Scientist: A loop tyrosine stands out at this site on the target, a DUF2442 domain-containing protein. The binder is a 74-residue minibinder.

The target sequence: MAAPRLKITALRAAIPFKLSVSFSDGTHGVFNAAPMLAERGEGTEPLRDRGYFAKVELVNGRPIWPNYFDISPQWLQEEMERRGELERPKPPRRSLGSA

The starting binder: SLSPEELEAFLAAFRKAFLKEFREFESEVEKEIDKVGDPELAEILEDELDRFRRASYRRMRRWRRRARRAVYDA

How do they meet?

Colleague: That tyrosine is target Tyr68, surrounded by Arg15, Phe18 and Leu19 from the binder's first helix and Met60 and Arg64 from its second. Elsewhere, binder Glu30 and Glu46 form salt bridges with target Arg5. All structures and outcomes here come from comparing computed models, not from measurement. Each step is judged against the template, the best binder so far.

Scientist: What happens with glutamate in place of Asp34, tyrosine in place of Glu46 and glutamine in place of Arg64?

Colleague: The modelled interface improves, and this becomes the template. Glu34 reaches target Pro4, whereas the shorter aspartate has no steady partner. Tyr46 lies against target Arg5 without the former salt bridge. Gln64 stays on target Tyr68 and trades contact with Asn67 for a hydrogen bond to Pro66's backbone. Binder Val36 also gains a backbone hydrogen bond with target Ala2. No single swap can take the credit.

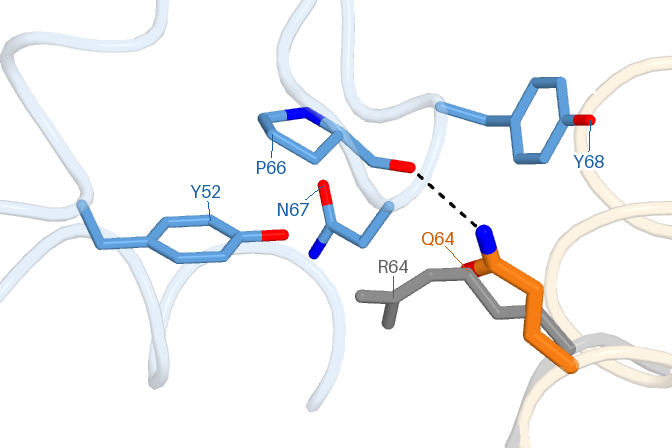
Glutamine (new, orange) in place of Arg64 (old, gray), with target Pro66, Asn67 and Tyr68 in blue. These views use one predicted model apiece and draw its polar contacts as dashes; the discussion ignores those that don't recur across predictions.

Scientist: And tyrosine in place of both Arg15 and Arg61?

Colleague: Predicted binding is essentially unchanged, so the template stays. Tyr15 loses the salt bridge to target Glu57 and the hydrogen bond to Pro66, but keeps the bond to Trp65's backbone. Tyr61 retains target Asn67, adds contact with Tyr68 and bonds to Glu42's backbone. Gains and losses may cancel.

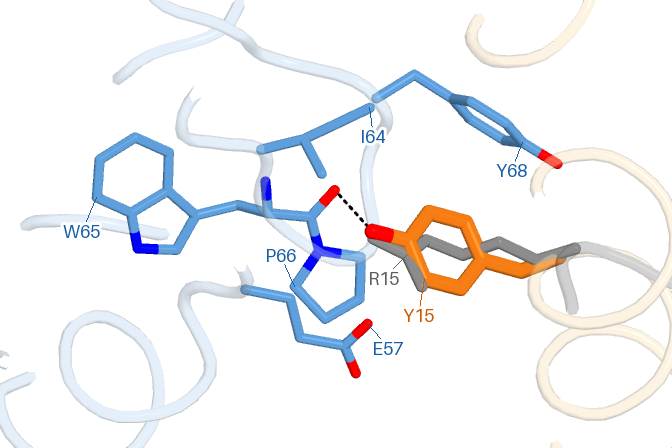
Tyrosine in place of Arg15, with target Glu57, Trp65, Pro66 and Tyr68.

Scientist: What about leucine in place of Arg15 and isoleucine in place of Met60?

Colleague: That scores far below the template. Both still touch target Tyr68, but leucine cannot make arginine's salt bridge or its hydrogen bonds to the target backbone. Binder Gln64 also loses its bond to target Pro66. Nonpolar contact alone seems insufficient here, although isoleucine may share the blame.

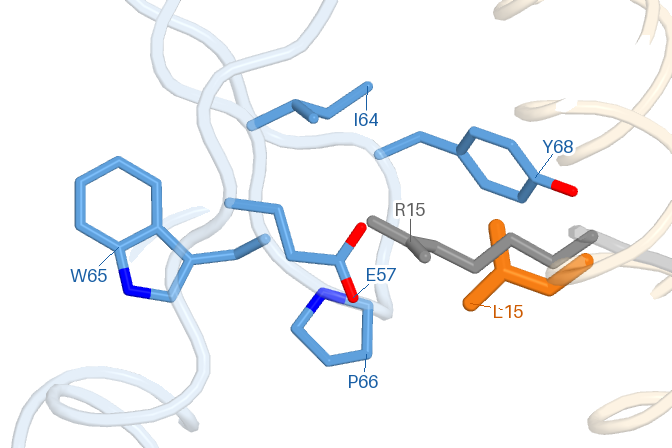
Leucine in place of Arg15, with target Glu57, Trp65, Pro66 and Tyr68.

Scientist: Along the first helix, arginine in place of Glu26 and methionine in place of Glu30?

Colleague: The predicted effect is strongly negative, and the binder cannot be placed reliably. In the template, Glu26 grazes target Asn60 and Glu30 pairs with target Lys7. Removing acids and adding a positive charge probably suits this basic patch poorly.

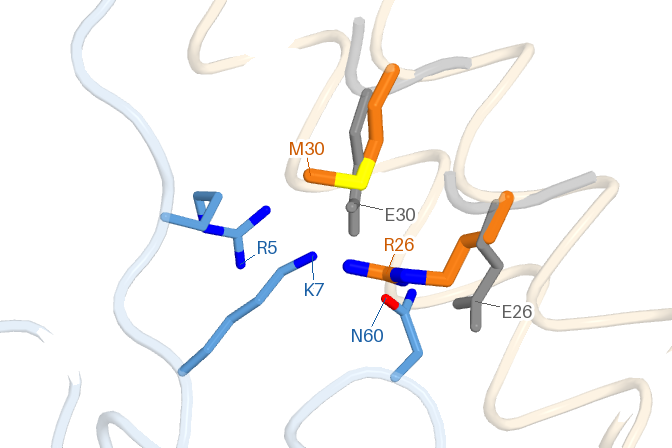
Arginine in place of Glu26 and methionine in place of Glu30, overlaid on the template's pose, with target Arg5, Lys7 and Asn60.

Scientist: On the second helix, glutamate in place of both Tyr46 and Tyr57, with serine in place of Arg53?

Colleague: The modelled interface deteriorates sharply, leaving no trustworthy arrangement. The template rests Tyr46 on target Arg5, Arg53 on target Arg62, and Tyr57 across target Ile64, Tyr68 and Asp70. Serine removes a like-charge pairing, but both rings disappear, and the new Glu57 might repel target Asp70.

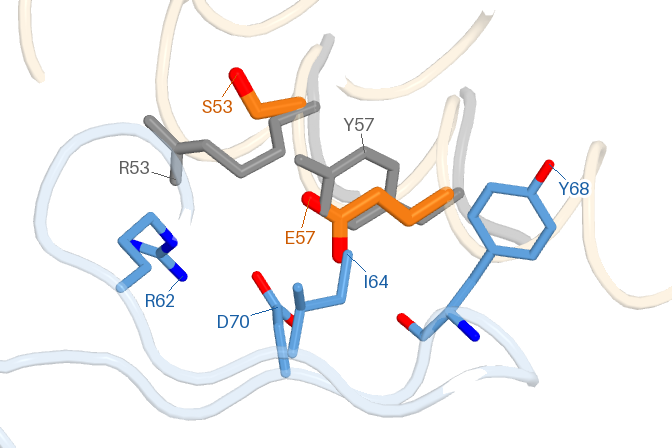
Glutamate in place of Tyr57 and serine in place of Arg53, overlaid on the template's pose, with target Arg62, Ile64, Tyr68 and Asp70.

Scientist: Suppose we have tryptophan in place of Asp50, leucine in place of Tyr57 and valine in place of Met60.

Colleague: Predicted binding is greatly reduced, and the new contacts are uncertain. Tryptophan cannot reproduce Asp50's salt bridge with target Arg5, and the smaller leucine and valine plausibly cover target Tyr68 less well.

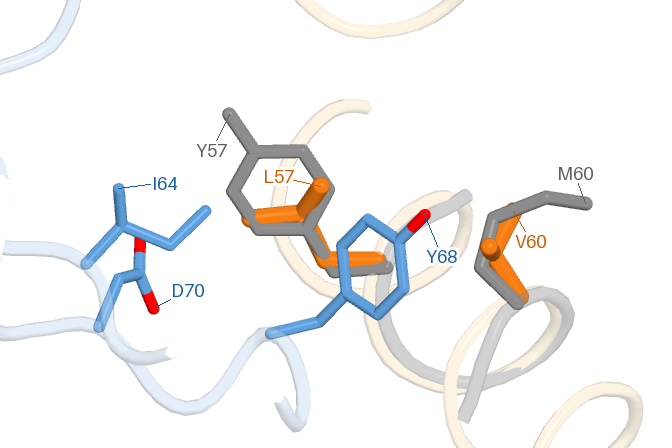
Leucine in place of Tyr57 and valine in place of Met60, with target Ile64, Tyr68 and Asp70.

Scientist: How does glutamate in place of Arg15 fare, with tyrosine in place of Glu34?

Colleague: It scores far below the template, with no dependable docking. An acid now occupies the position that pairs with target Glu57, so repulsion is a likely contributor. What becomes of position 34's contact with target Pro4 is unknown.

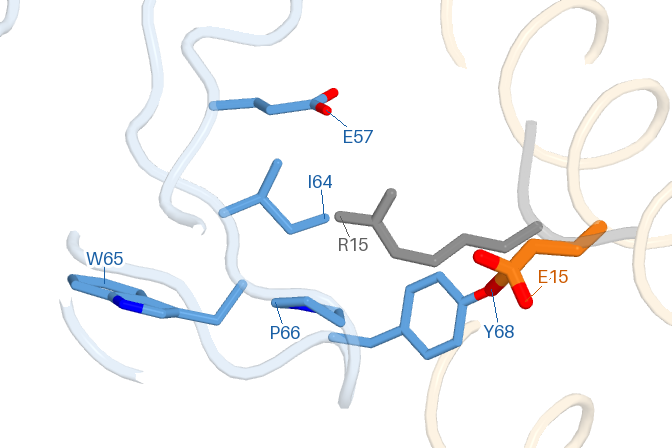
Glutamate in place of Arg15, with target Glu57, Trp65, Pro66 and Tyr68.

Scientist: This step has valine in place of Ile33, arginine in place of Met60 and serine in place of Gln64.

Colleague: Its predicted effect is heavily negative. Position 33 still only brushes target Ala2. Arg60 keeps contact with target Tyr68, but Ser64 appears too short to reach that ring or Pro66's backbone. Binder Val36 also loses its backbone bond, and binder Arg53 now sits near the like-charged target Arg5.

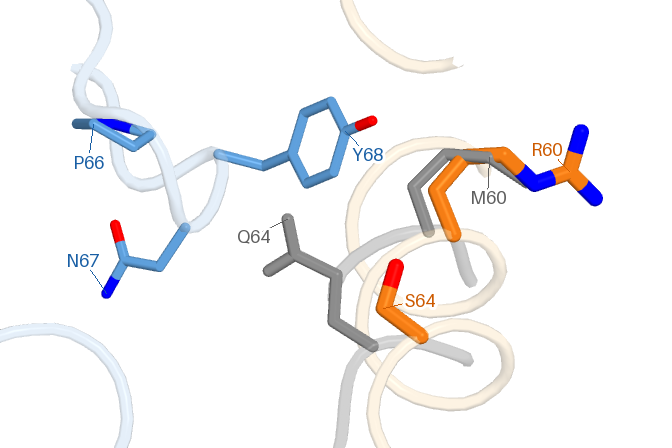
Serine in place of Gln64 and arginine in place of Met60, with target Pro66, Asn67 and Tyr68.

Scientist: What of valine in place of both Asp50 and Arg61, and methionine in place of Arg53?

Colleague: The modelled interface deteriorates severely, and the binder's position is unresolved. Methionine removes the positive charge beside target Arg62, but any relief may be outweighed by losing Asp50's bridge to target Arg5 and Arg61's reach to target Asn67.

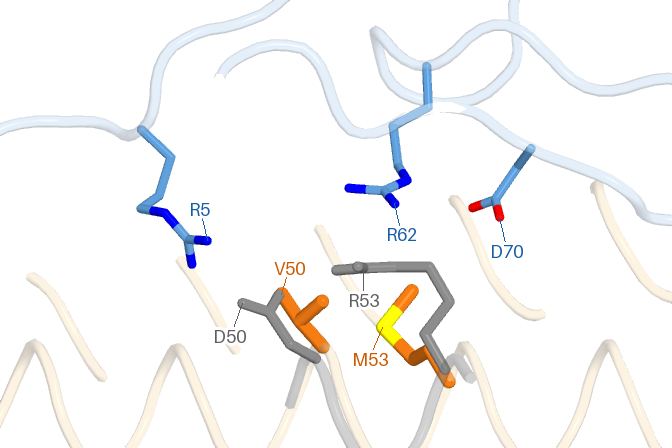
Methionine in place of Arg53 and valine in place of Asp50, overlaid on the template's pose, with target Arg5, Arg62 and Asp70.

Scientist: And leucine in place of Phe14, aspartate in place of Phe18 and phenylalanine in place of Tyr57?

Colleague: Predicted binding is much reduced, with no credible complex to inspect. In the template, Phe14 skims target Tyr68 while Phe18 presses against it. Burying aspartate there is probably costly, so this says little about whether Tyr57 needs its hydroxyl.

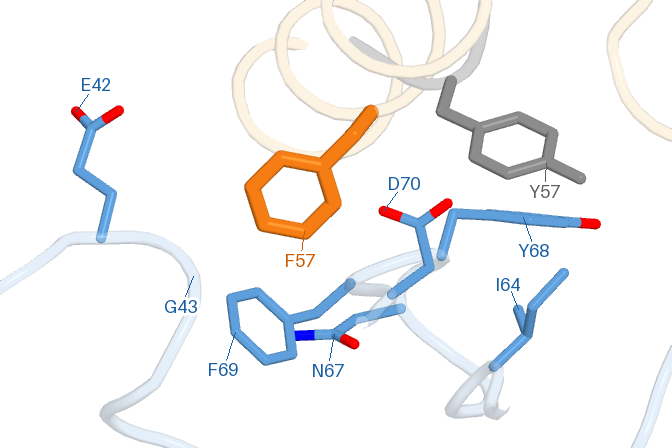
Phenylalanine in place of Tyr57, with target Ile64, Tyr68 and Asp70.

Scientist: Now serine in place of Glu30, glutamine in place of Arg61 and isoleucine in place of Arg65?

Colleague: The predicted effect is negative. Gln61 gains a hydrogen bond to target Asn67's backbone, but Ser30 and Ile65 give up salt bridges to target Lys7 and Glu42, respectively, and find no steady partners. Contacts with target Ala2 and Pro4 also lapse. Together these losses apparently outweigh the gain.

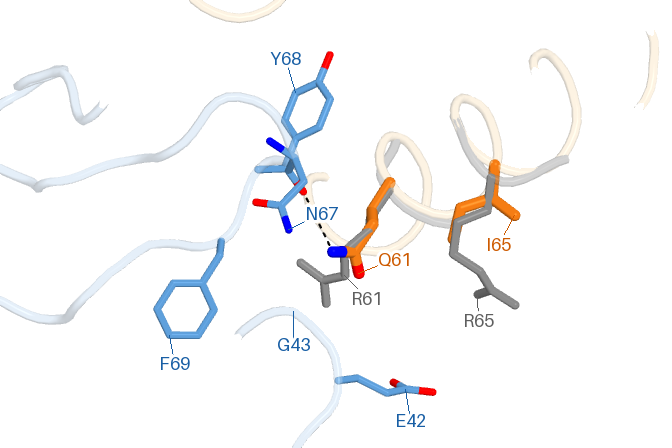
Glutamine in place of Arg61 and isoleucine in place of Arg65, with target Glu42, Gly43 and Asn67.

Scientist: What follows from threonine in place of Glu30 and glycine in place of Tyr57?

Colleague: The design scores below the template. Thr30 loses the bridge to target Lys7. Gly57 merely grazes target Asn67 and Tyr68, where tyrosine spans Ile64, Tyr68 and Asp70. New contacts, including a salt bridge from binder Asp50 to target Arg62, may cushion the loss.

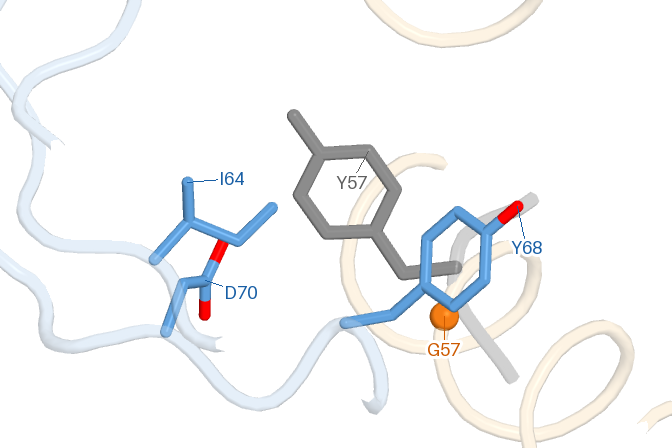
Glycine in place of Tyr57, with target Ile64, Tyr68 and Asp70.

Scientist: Consider leucine in place of Tyr46 and threonine in place of Gln64.

Colleague: The modelled interface deteriorates greatly. Leu46 still meets target Arg5, but Thr64 loses the bond to target Pro66 and hardly reaches Tyr68. Binder Glu34 and Val36 release target Pro4 and Ala2, and new salt bridges to target Arg5 and Arg62 do not compensate. As with serine, a short side chain at 64 is a suspect, though neither step isolates it.

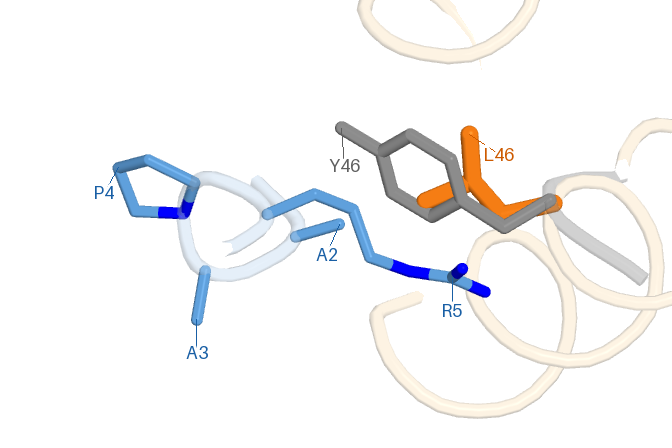
Leucine in place of Tyr46, with target Ala2, Ala3, Pro4 and Arg5.

Scientist: How about glycine in place of Arg54 and valine in place of Ser56?

Colleague: The predicted effect is positive, and both swaps enter the template. Neither second-helix position steadily touches the target before or after, so direct contacts do not explain it. Binder Arg61 gains a hydrogen bond to target Asn67's backbone while binder Arg23 leaves target Asn60, perhaps reflecting a small shift of the helices.

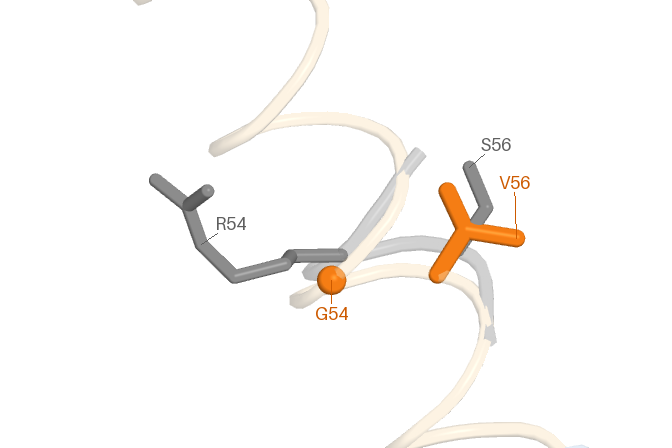
Glycine in place of Arg54 and valine in place of Ser56, with no target residue near enough to draw.

Scientist: Then tryptophan in place of Glu34, serine in place of Tyr57 and histidine in place of Arg61?

Colleague: This scores far below the new template. Trp34 loses target Ala2 and Pro4, and binder Val36's backbone bond goes too. Ser57 bonds to target Tyr68's backbone but abandons Ile64 and Asp70. His61 keeps target Gly43 and Asn67 but lacks the salt bridge that Arg61 now makes with target Glu42. Any of these could contribute.

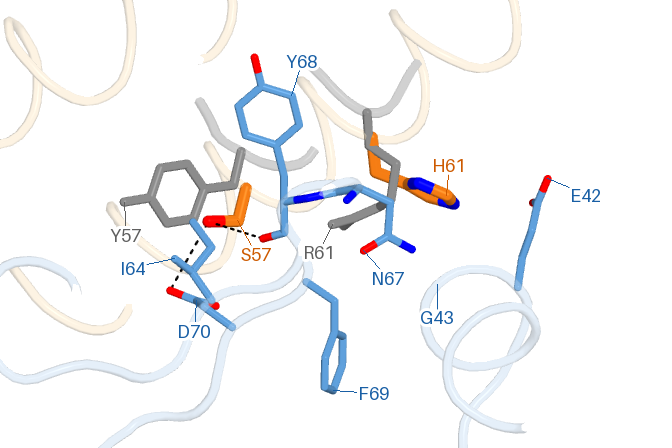
Histidine in place of Arg61 and serine in place of Tyr57, with target Glu42, Ile64, Asn67, Tyr68 and Asp70.

Scientist: And serine in place of Phe14 with lysine in place of Glu30?

Colleague: Predicted binding is sharply reduced, and no convincing placement emerges. Lys30 would face target Lys7, presumably turning attraction into repulsion. Phe14 has only a glancing contact with target Tyr68, but it might support the binder's own fold.

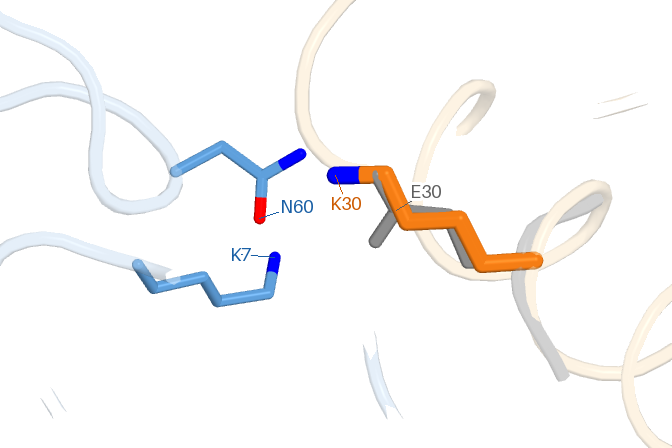
Lysine in place of Glu30, overlaid on the template's pose, with target Lys7 and Asn60.

Scientist: Which design is best overall?

Colleague: The one carrying Glu34, Tyr46, Gly54, Val56 and Gln64. It scores far above the start, and its interface is predicted with confidence.

Its sequence: SLSPEELEAFLAAFRKAFLKEFREFESEVEKEIEKVGDPELAEILYDELDRFRGAVYRRMRRWQRRARRAVYDA

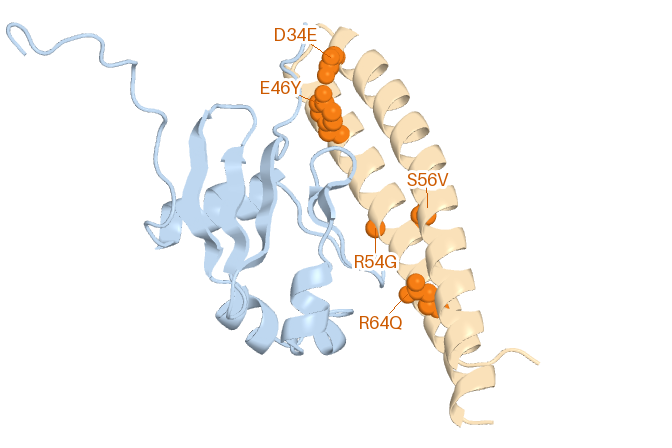
The final complex, with the target pale blue, the binder pale orange and side chains that differ from the start as orange spheres.

Scientist: So what does this target want from a binder?

Colleague: The swaps come in groups, so individual roles are inferences. The predictions favor enclosing target Tyr68 with large aromatic or nonpolar side chains, here binder Phe18, Leu19, Tyr57 and Met60. Around them, they favor long hydrogen-bond donors at binder positions 15, 61 and 64 that reach the target's backbone. Arginines at 15 and 61 also pair with target acids, though tyrosines at both do about as well.

They also favor complementary charges: binder Glu30 and Asp50 facing target Lys7 and Arg5, and binder Arg65 facing target Glu42. Binder Tyr46 rests on target Arg5, while binder Glu34 and Val36 hold target Ala2 backbone to backbone.

They disfavor reversing the charge at binder position 15 or 30, putting acids beside target Tyr68, and shortening the side chains at binder positions 57 and 64.